Mutating a helical minibinder against a bacterial STAS/SEC14 protein

The target was a bacterial protein containing a STAS/SEC14 domain. Its binding site lay mainly along two helical stretches, one including W64, F67 and L68 and the other W86, K89, L90, L93 and L97, with neighbouring loops contributing L72, K84 and F98.

Target sequence: MIEMINIGLPDAIAYRIEGKITEKEMKTVLAIFRKKIKKNEKLIIYQEVVSIGGVEFNAMIEKWKFFLAFGLSHFSRIAVVTHKKWIHKLVDLEGKLFKSIEMRGFSKEEKDQAIEFLS

The starting binder had 90 residues and four helices: KKLSRSDIIVLLLYGYGLNHEDVVKYLIDKQGVSPEELLDIIDEVDEFLDKLVENTDDLDDEDIEEMRDFANERKRFLKKLRKVVREYKQ

Co-folded model of the target and the binder:
Amino acid sequence: MIEMINIGLPDAIAYRIEGKITEKEMKTVLAIFRKKIKKNEKLIIYQEVVSIGGVEFNAMIEKWKFFLAFGLSHFSRIAVVTHKKWIHKLVDLEGKLFKSIEMRGFSKEEKDQAIEFLS
Amino acid sequence: KKLSRSDIIVLLLYGYGLNHEDVVKYLIDKQGVSPEELLDIIDEVDEFLDKLVENTDDLDDEDIEEMRDFANERKRFLKKLRKVVREYKQ
């Protein structure tokens, strides 16, 4: 499930992931990304990860269509909020690889810090 | 759109459900990545996965299991991808 959420930052795209991601949910998020890109706006992302339940095959296809069209160049800042510390390690390592994107992991108790990072 | 080296690294790290032959054909034929460069990128992703799993100091058992499952699955994908690249004829 992807659920759109409000974090009080109108320039950010914020959502929560819990369990399996469907094609409809993926298309919804990617449409929001495309709308920002068409306006020449950078993608500022707040993502909460509650659980990982996989991705429907057609949702994965839609993700890859977007990625092959736009790559990573439109992303500016990404906050990943999760209790899963191994994902914090993954995000930290990715941040060292991708100098054009600021990426940071936060615990569930650090939501205010995540919002401050995206501000 | 021409993919950067970083774009290709993300593709290989998170490319679940992608067919090995289709990925190699796309990267070599459509993106113009040489077989030698693609093998170097595969090695870089493999090293990234090695770095990910080497530090478990503050992880509980569930985190370690999930992290190793992710890395092992991706390493299996990369192992087959290398074979496809080495056998690929343009």

All structures were predicted, and every effect on binding was computed from them rather than measured. Each step applied one or more mutations to the baseline, the best design up to that point.

Step 1. K51L+D63S+F70Y gave a much poorer predicted binder. In helix 3 of the binder, K51 had rested against target L93, which leucine only grazed. In helix 4, serine at 63 nearly lost the contact that aspartate had made with target W86, while tyrosine at 70 kept that contact and added target L90. Binder L52 also lost its backbone hydrogen bond to target K89. Looser packing around L93 and W86 may have contributed, but no single mutation could be blamed.

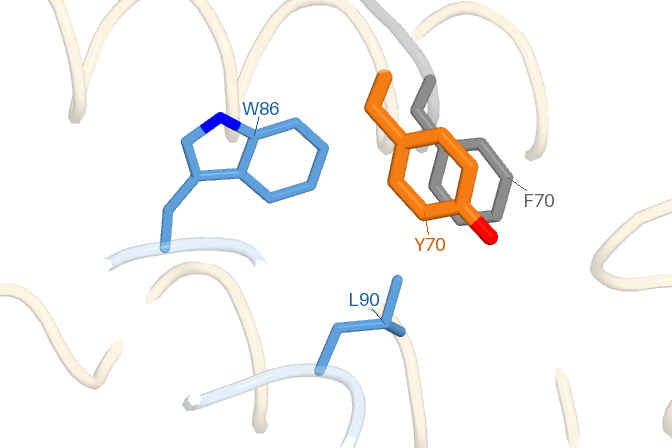
F70Y beside target W86 and L90, with the old side chain in gray, the new one in orange and target residues in blue. The close-ups each come from a single predicted structure, whose polar contacts are dashed; some don't hold up in repeat predictions, and the text doesn't count them.

Step 2. With F48R, predicted affinity decreased sharply. The phenylalanine, in helix 3, had nestled among target L90, L93, E94 and L97. Arginine retained the L97 contact and formed a hydrogen bond to the backbone of L93, but no longer packed against the rest of the patch. Because this mutation was made alone, it suggested that a polar bond was poor compensation for an aromatic ring covering a leucine-rich surface.

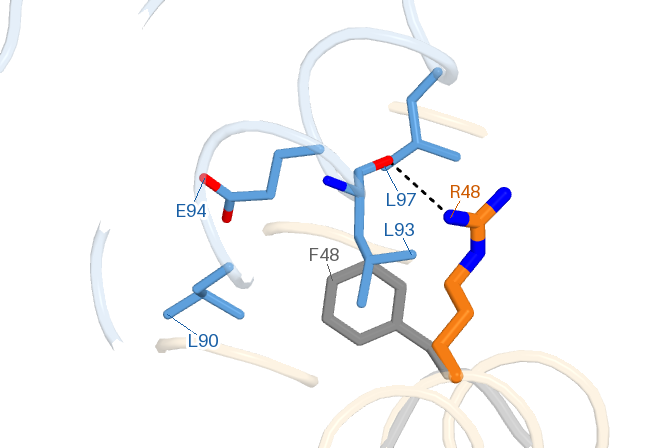
F48R with target L90, L93, E94 and L97.

Step 3. K51L+T56A+F70M was far less likely to bind, by the model. Leucine at 51 still met target L93, methionine at 70 still met target W86, and loop position 56 had no lasting contact before or after. The losses appeared elsewhere: binder Y14 no longer packed against target L90 and E94, and the backbone bond from binder L52 to target K89 disappeared. Contacts at the mutated positions did not explain so large a decline.

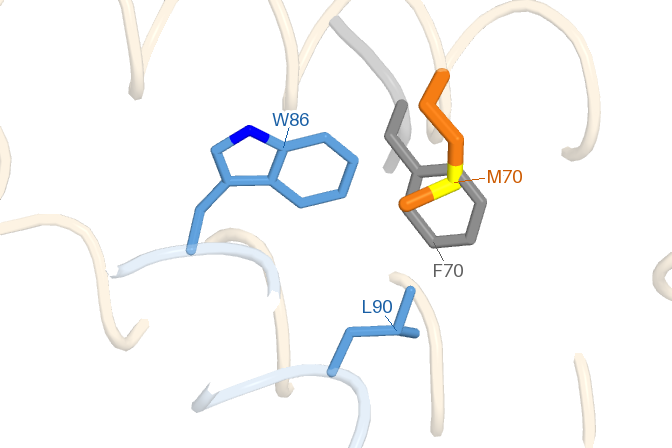
F70M with target W86 and L90.

Step 4. F70G left predicted affinity about the same, and the baseline was retained. Removing the ring ended this position's contact with target W86. Among other shifts, binder I9 gained contacts with target L97 and F98, while binder K1 lost those with target A69 and F70. The ring at binder position 70 therefore seemed dispensable, perhaps because other residues still surrounded W86.

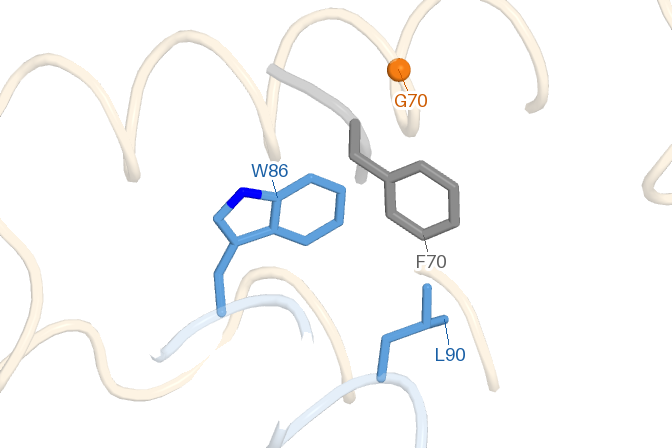
F70G with target W86 and L90.

Step 5. Predicted affinity was much lower for E44K+L52D+E66V, and the binder could no longer be placed reliably on the target. In helix 3, E44 had only brushed target L97, whereas L52 had lain against K89, L90 and L93. In helix 4, E66 had formed a salt bridge with target K84 and a hydrogen bond with W86. Aspartate at 52 would bring a charge to a hydrophobic patch, and valine at 66 could make neither polar interaction, although their separate effects were unknown.

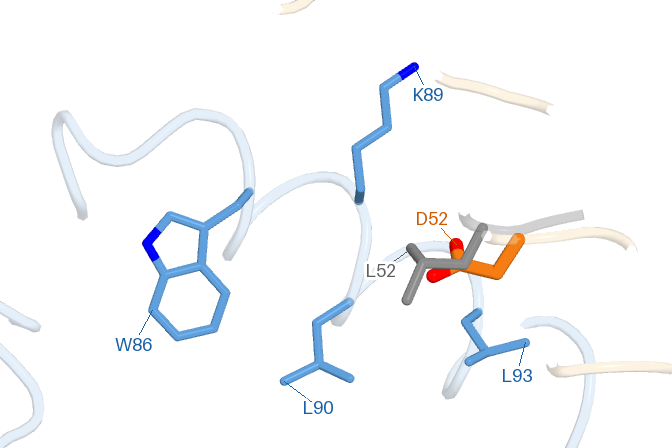
L52D with target W86, K89, L90 and L93.

Step 6. V10T+L52D+M67R also produced a far poorer predicted binder. Threonine at 10, in helix 1, kept valine's contacts with target F67, L72 and F98, and arginine at 67, in helix 4, stayed against target W86. Aspartate at 52 kept only L93, losing K89 and L90. All three mutations put polar groups where nonpolar side chains had met the target, which probably made burial more costly. L52D had now appeared in two large declines, though never alone.

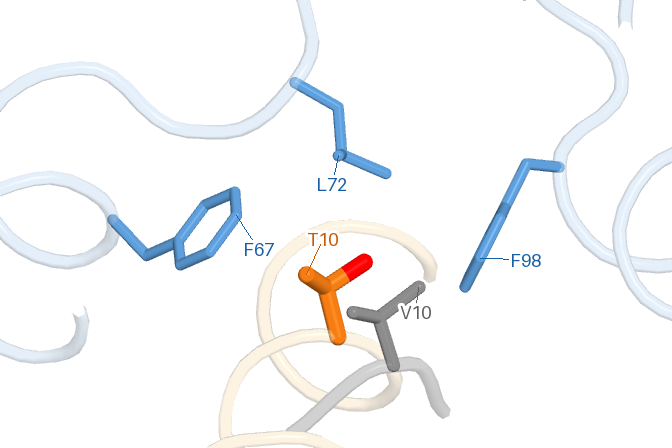
V10T with target F67, L72 and F98.

Step 7. E62D made no appreciable difference to predicted affinity and was not kept. The glutamate in helix 4 had been only just within reach of target K84, and the shorter aspartate made no consistent contact. There had apparently been little to lose.

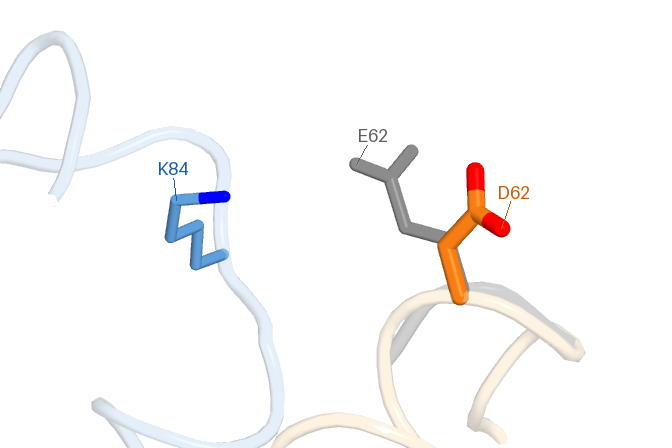
E62D with target K84.

Step 8. The model found D7W+D63Y+E66F much less likely to bind and gave it no dependable binding position. D7, in helix 1, had sat against target G71 and formed a hydrogen bond to the backbone of L72. Tryptophan could not reproduce that carboxylate interaction and may have been too bulky for the loop. Aromatic rings at 63 and 66 may also have crowded target W86, and phenylalanine could not pair with K84. Without a reliable structure, these explanations remained tentative.

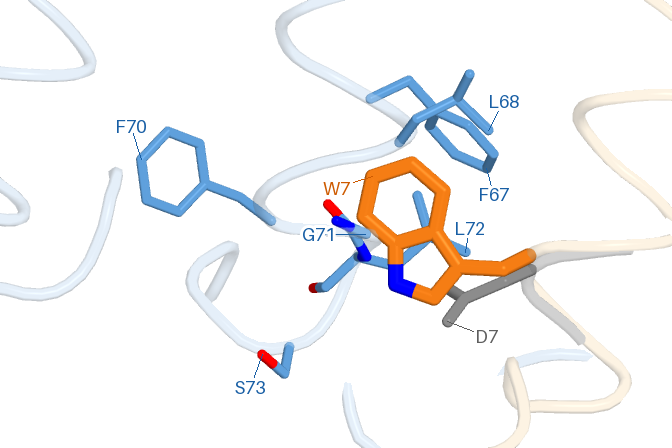
D7W laid onto the earlier design's pose, with target F67, L68, F70, G71, L72 and S73.

Step 9. G17V increased predicted affinity and became the baseline. The glycine, in the loop after helix 1, had made only slight contact with target F57. Valine supplied a branched nonpolar side chain that reached target M60. Binder I9 also gained contacts with target L97 and F98, but it had done so in step 4 without a net benefit. The gain was thus more plausibly due to covering a hydrophobic spot that glycine had left open.

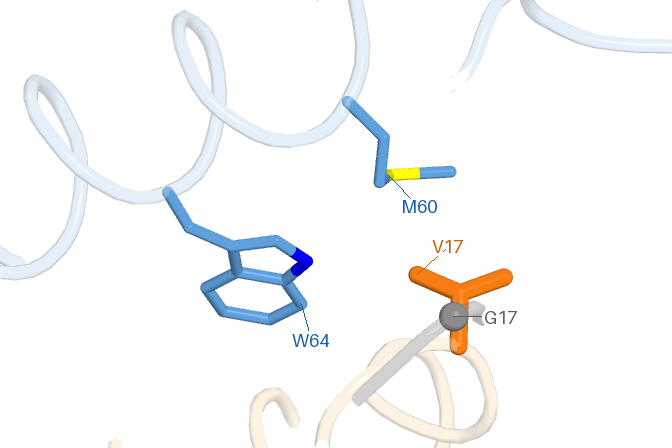
G17V with target M60 and W64.

Step 10. With D7E+D63R+M67L, predicted affinity decreased steeply, and the arrangement of the complex became uncertain. D7 had contacted target F67 and G71 and bonded to the L72 backbone, while D63 and M67 had both touched target W86. Glutamate preserved the charge at 7, but its extra length may have spoiled the fit. Arginine at 63 would place a positive charge near target K84 and K85. Either was a possible cause, and the effect of M67L could not be separated from theirs.

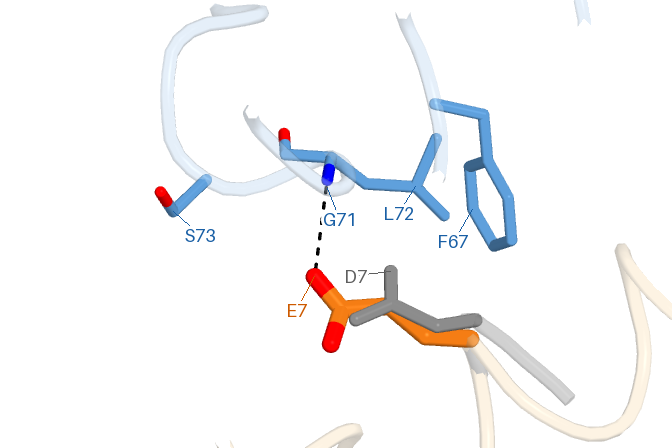
D7E with target F67, G71, L72 and S73.

Step 11. E54R was about as likely to bind as the baseline, by the model, and was set aside. This loop glutamate had scarcely reached target K89, and arginine found no regular partner. Even a reversal of charge seemed to matter little so far out on the rim.

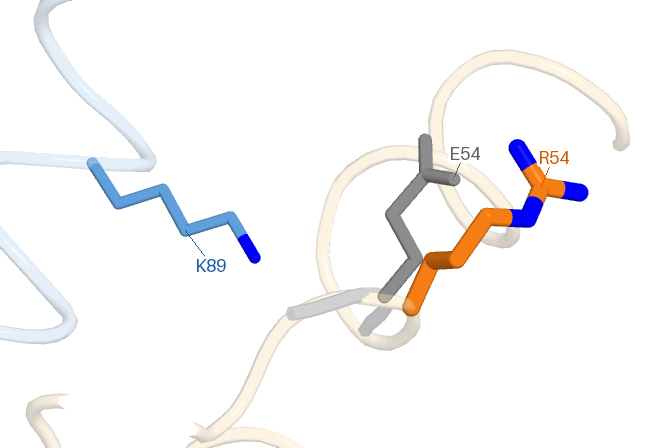
E54R with target K89.

Step 12. Predicted affinity was essentially unchanged by D63Q, so the baseline stood. Aspartate had contacted only target W86. The longer glutamine also lay against K84 and formed hydrogen bonds to the backbone of K85 and W86. A richer set of contacts did not in itself make a better predicted binder, possibly because the new bonds merely replaced bonds to water.

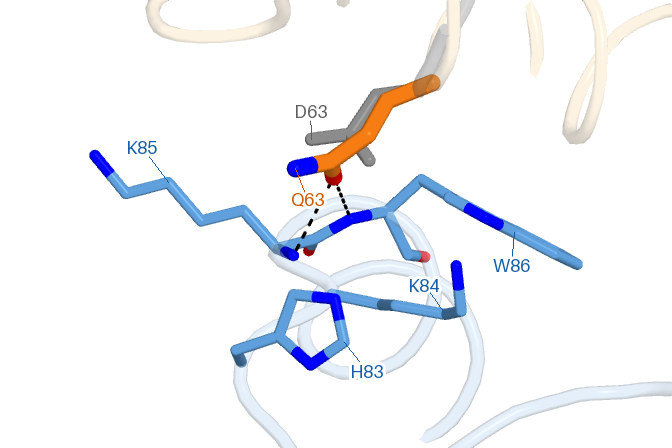
D63Q with target H83, K84, K85 and W86.

Step 13. E62F was neither a better nor a poorer predicted binder, and it was not adopted. Phenylalanine gave up the marginal contact with target K84 and found no other. Together with step 7, this suggested that position 62 contributed little in these designs.

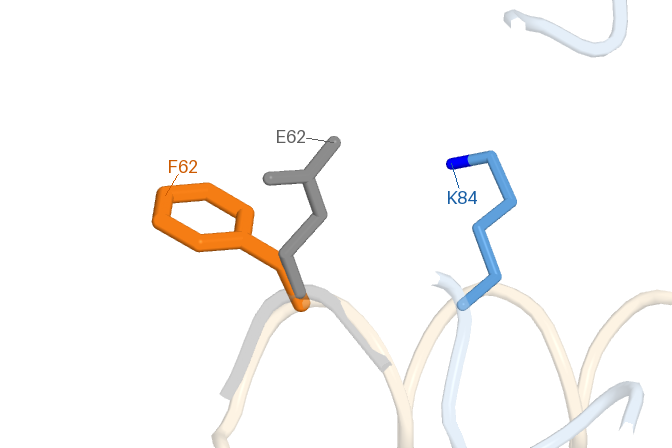
E62F with target K84.

Step 14. I9L+Y26W+K51Y had lower predicted affinity. In helix 1, isoleucine at 9 had touched both target L97 and F98, but leucine reached only L97. Tryptophan at 26, in helix 2, kept tyrosine's contact with target L68. Position 51 had lightly touched target K89 and L93, and as tyrosine it only skimmed L93. The larger rings gained no new partners, and the lost F98 contact may have contributed to the decline.

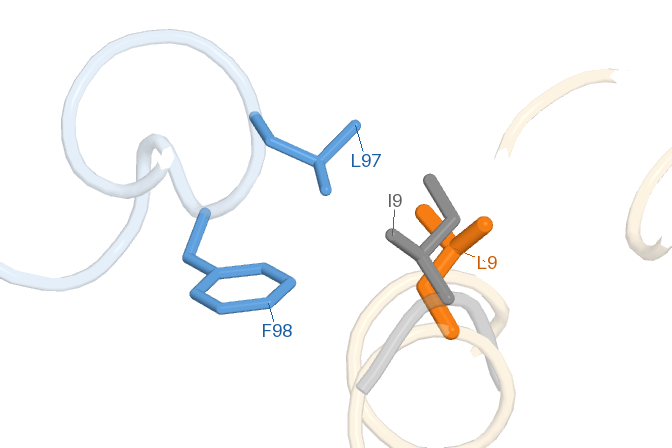
I9L with target L97 and F98.

Step 15. For V10W+N55D+E66L, predicted affinity stayed roughly level, and the baseline was unchanged. Tryptophan at 10 kept target F67, L72 and F98 and extended to K63. Loop position 55 kept its hydrogen bond to target K89, which used the binder's backbone. Leucine at 66 remained against target W86 but lost the hydrogen bond to it and the salt bridge with K84. Those polar interactions were evidently not indispensable, although added packing around helix 1 may have offset their loss.

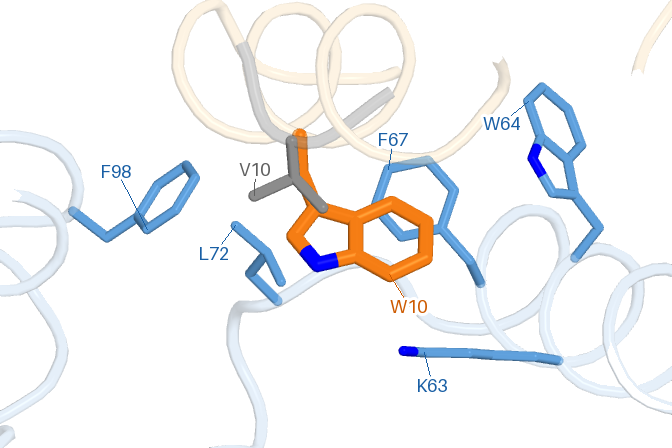
V10W with target K63, W64, F67, L72 and F98.

Step 16. Y14D+D63E+M67L was a better predicted binder and became the baseline. Y14, in helix 1, had contacted target W64 and formed a hydrogen bond with E94. Aspartate instead met target M60 and made a salt bridge with K63. Glutamate at binder position 63 lay along target K84, K85 and W86 and bonded to the backbone of the last two, while leucine at 67 kept the W86 contact. Binder L11 also gained contacts with target F67 and L68 and a backbone bond to W64. Since glutamine at 63 had made similar contacts without a gain, the inference was that acidic groups near the target's lysines helped, but none of the three mutations was isolated.

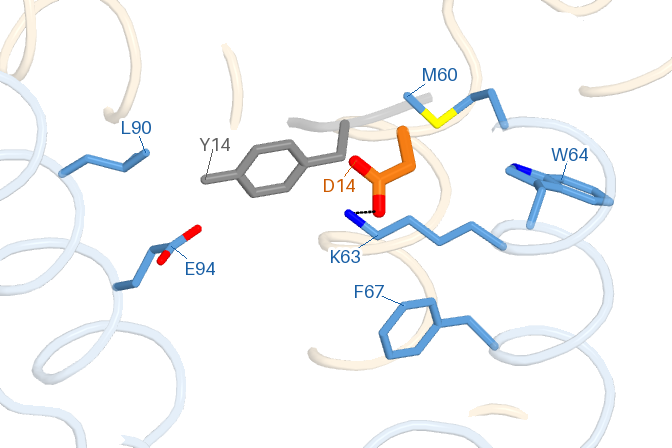
Y14D with target M60, K63, W64, F67, L90 and E94.

The best design combined the mutations of steps 9 and 16, Y14D+G17V+D63E+M67L. Its complex was modelled with confidence, and its predicted affinity was much higher than that of the starting binder.

Final sequence: KKLSRSDIIVLLLDGYVLNHEDVVKYLIDKQGVSPEELLDIIDEVDEFLDKLVENTDDLDDEEIEELRDFANERKRFLKKLRKVVREYKQ

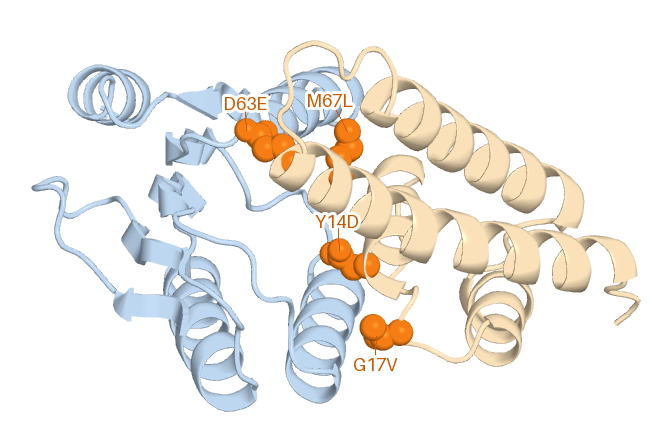
The final complex, with the target in pale blue, the binder in pale orange and the side chains that differ from the start as orange spheres.

The predictions favored a binder that covered the target's hydrophobic patches with nonpolar side chains. The clearest cases were phenylalanine at binder position 48, against target L90, L93 and L97, and valine at 17, against target F57 and M60. Binder L52 shared the first patch, while I9, V10 and L11 together covered target W64, F67, L68, L72, L97 and F98. Binder L59 and L67 flanked target W86.

Around this core, the predictions favored acidic residues: binder D7 at the target L72 backbone, D14 beside target K63, and E63 and E66 near target K84 to W86. Support for these came from combined mutations, and E66 could be replaced in one combination. Binder positions 54, 62 and 70 tolerated the single mutations tried, without benefit. The predictions argued most directly against arginine at 48 and, less conclusively, against aspartate at 52, longer side chains at 7, and arginine or tyrosine at 63.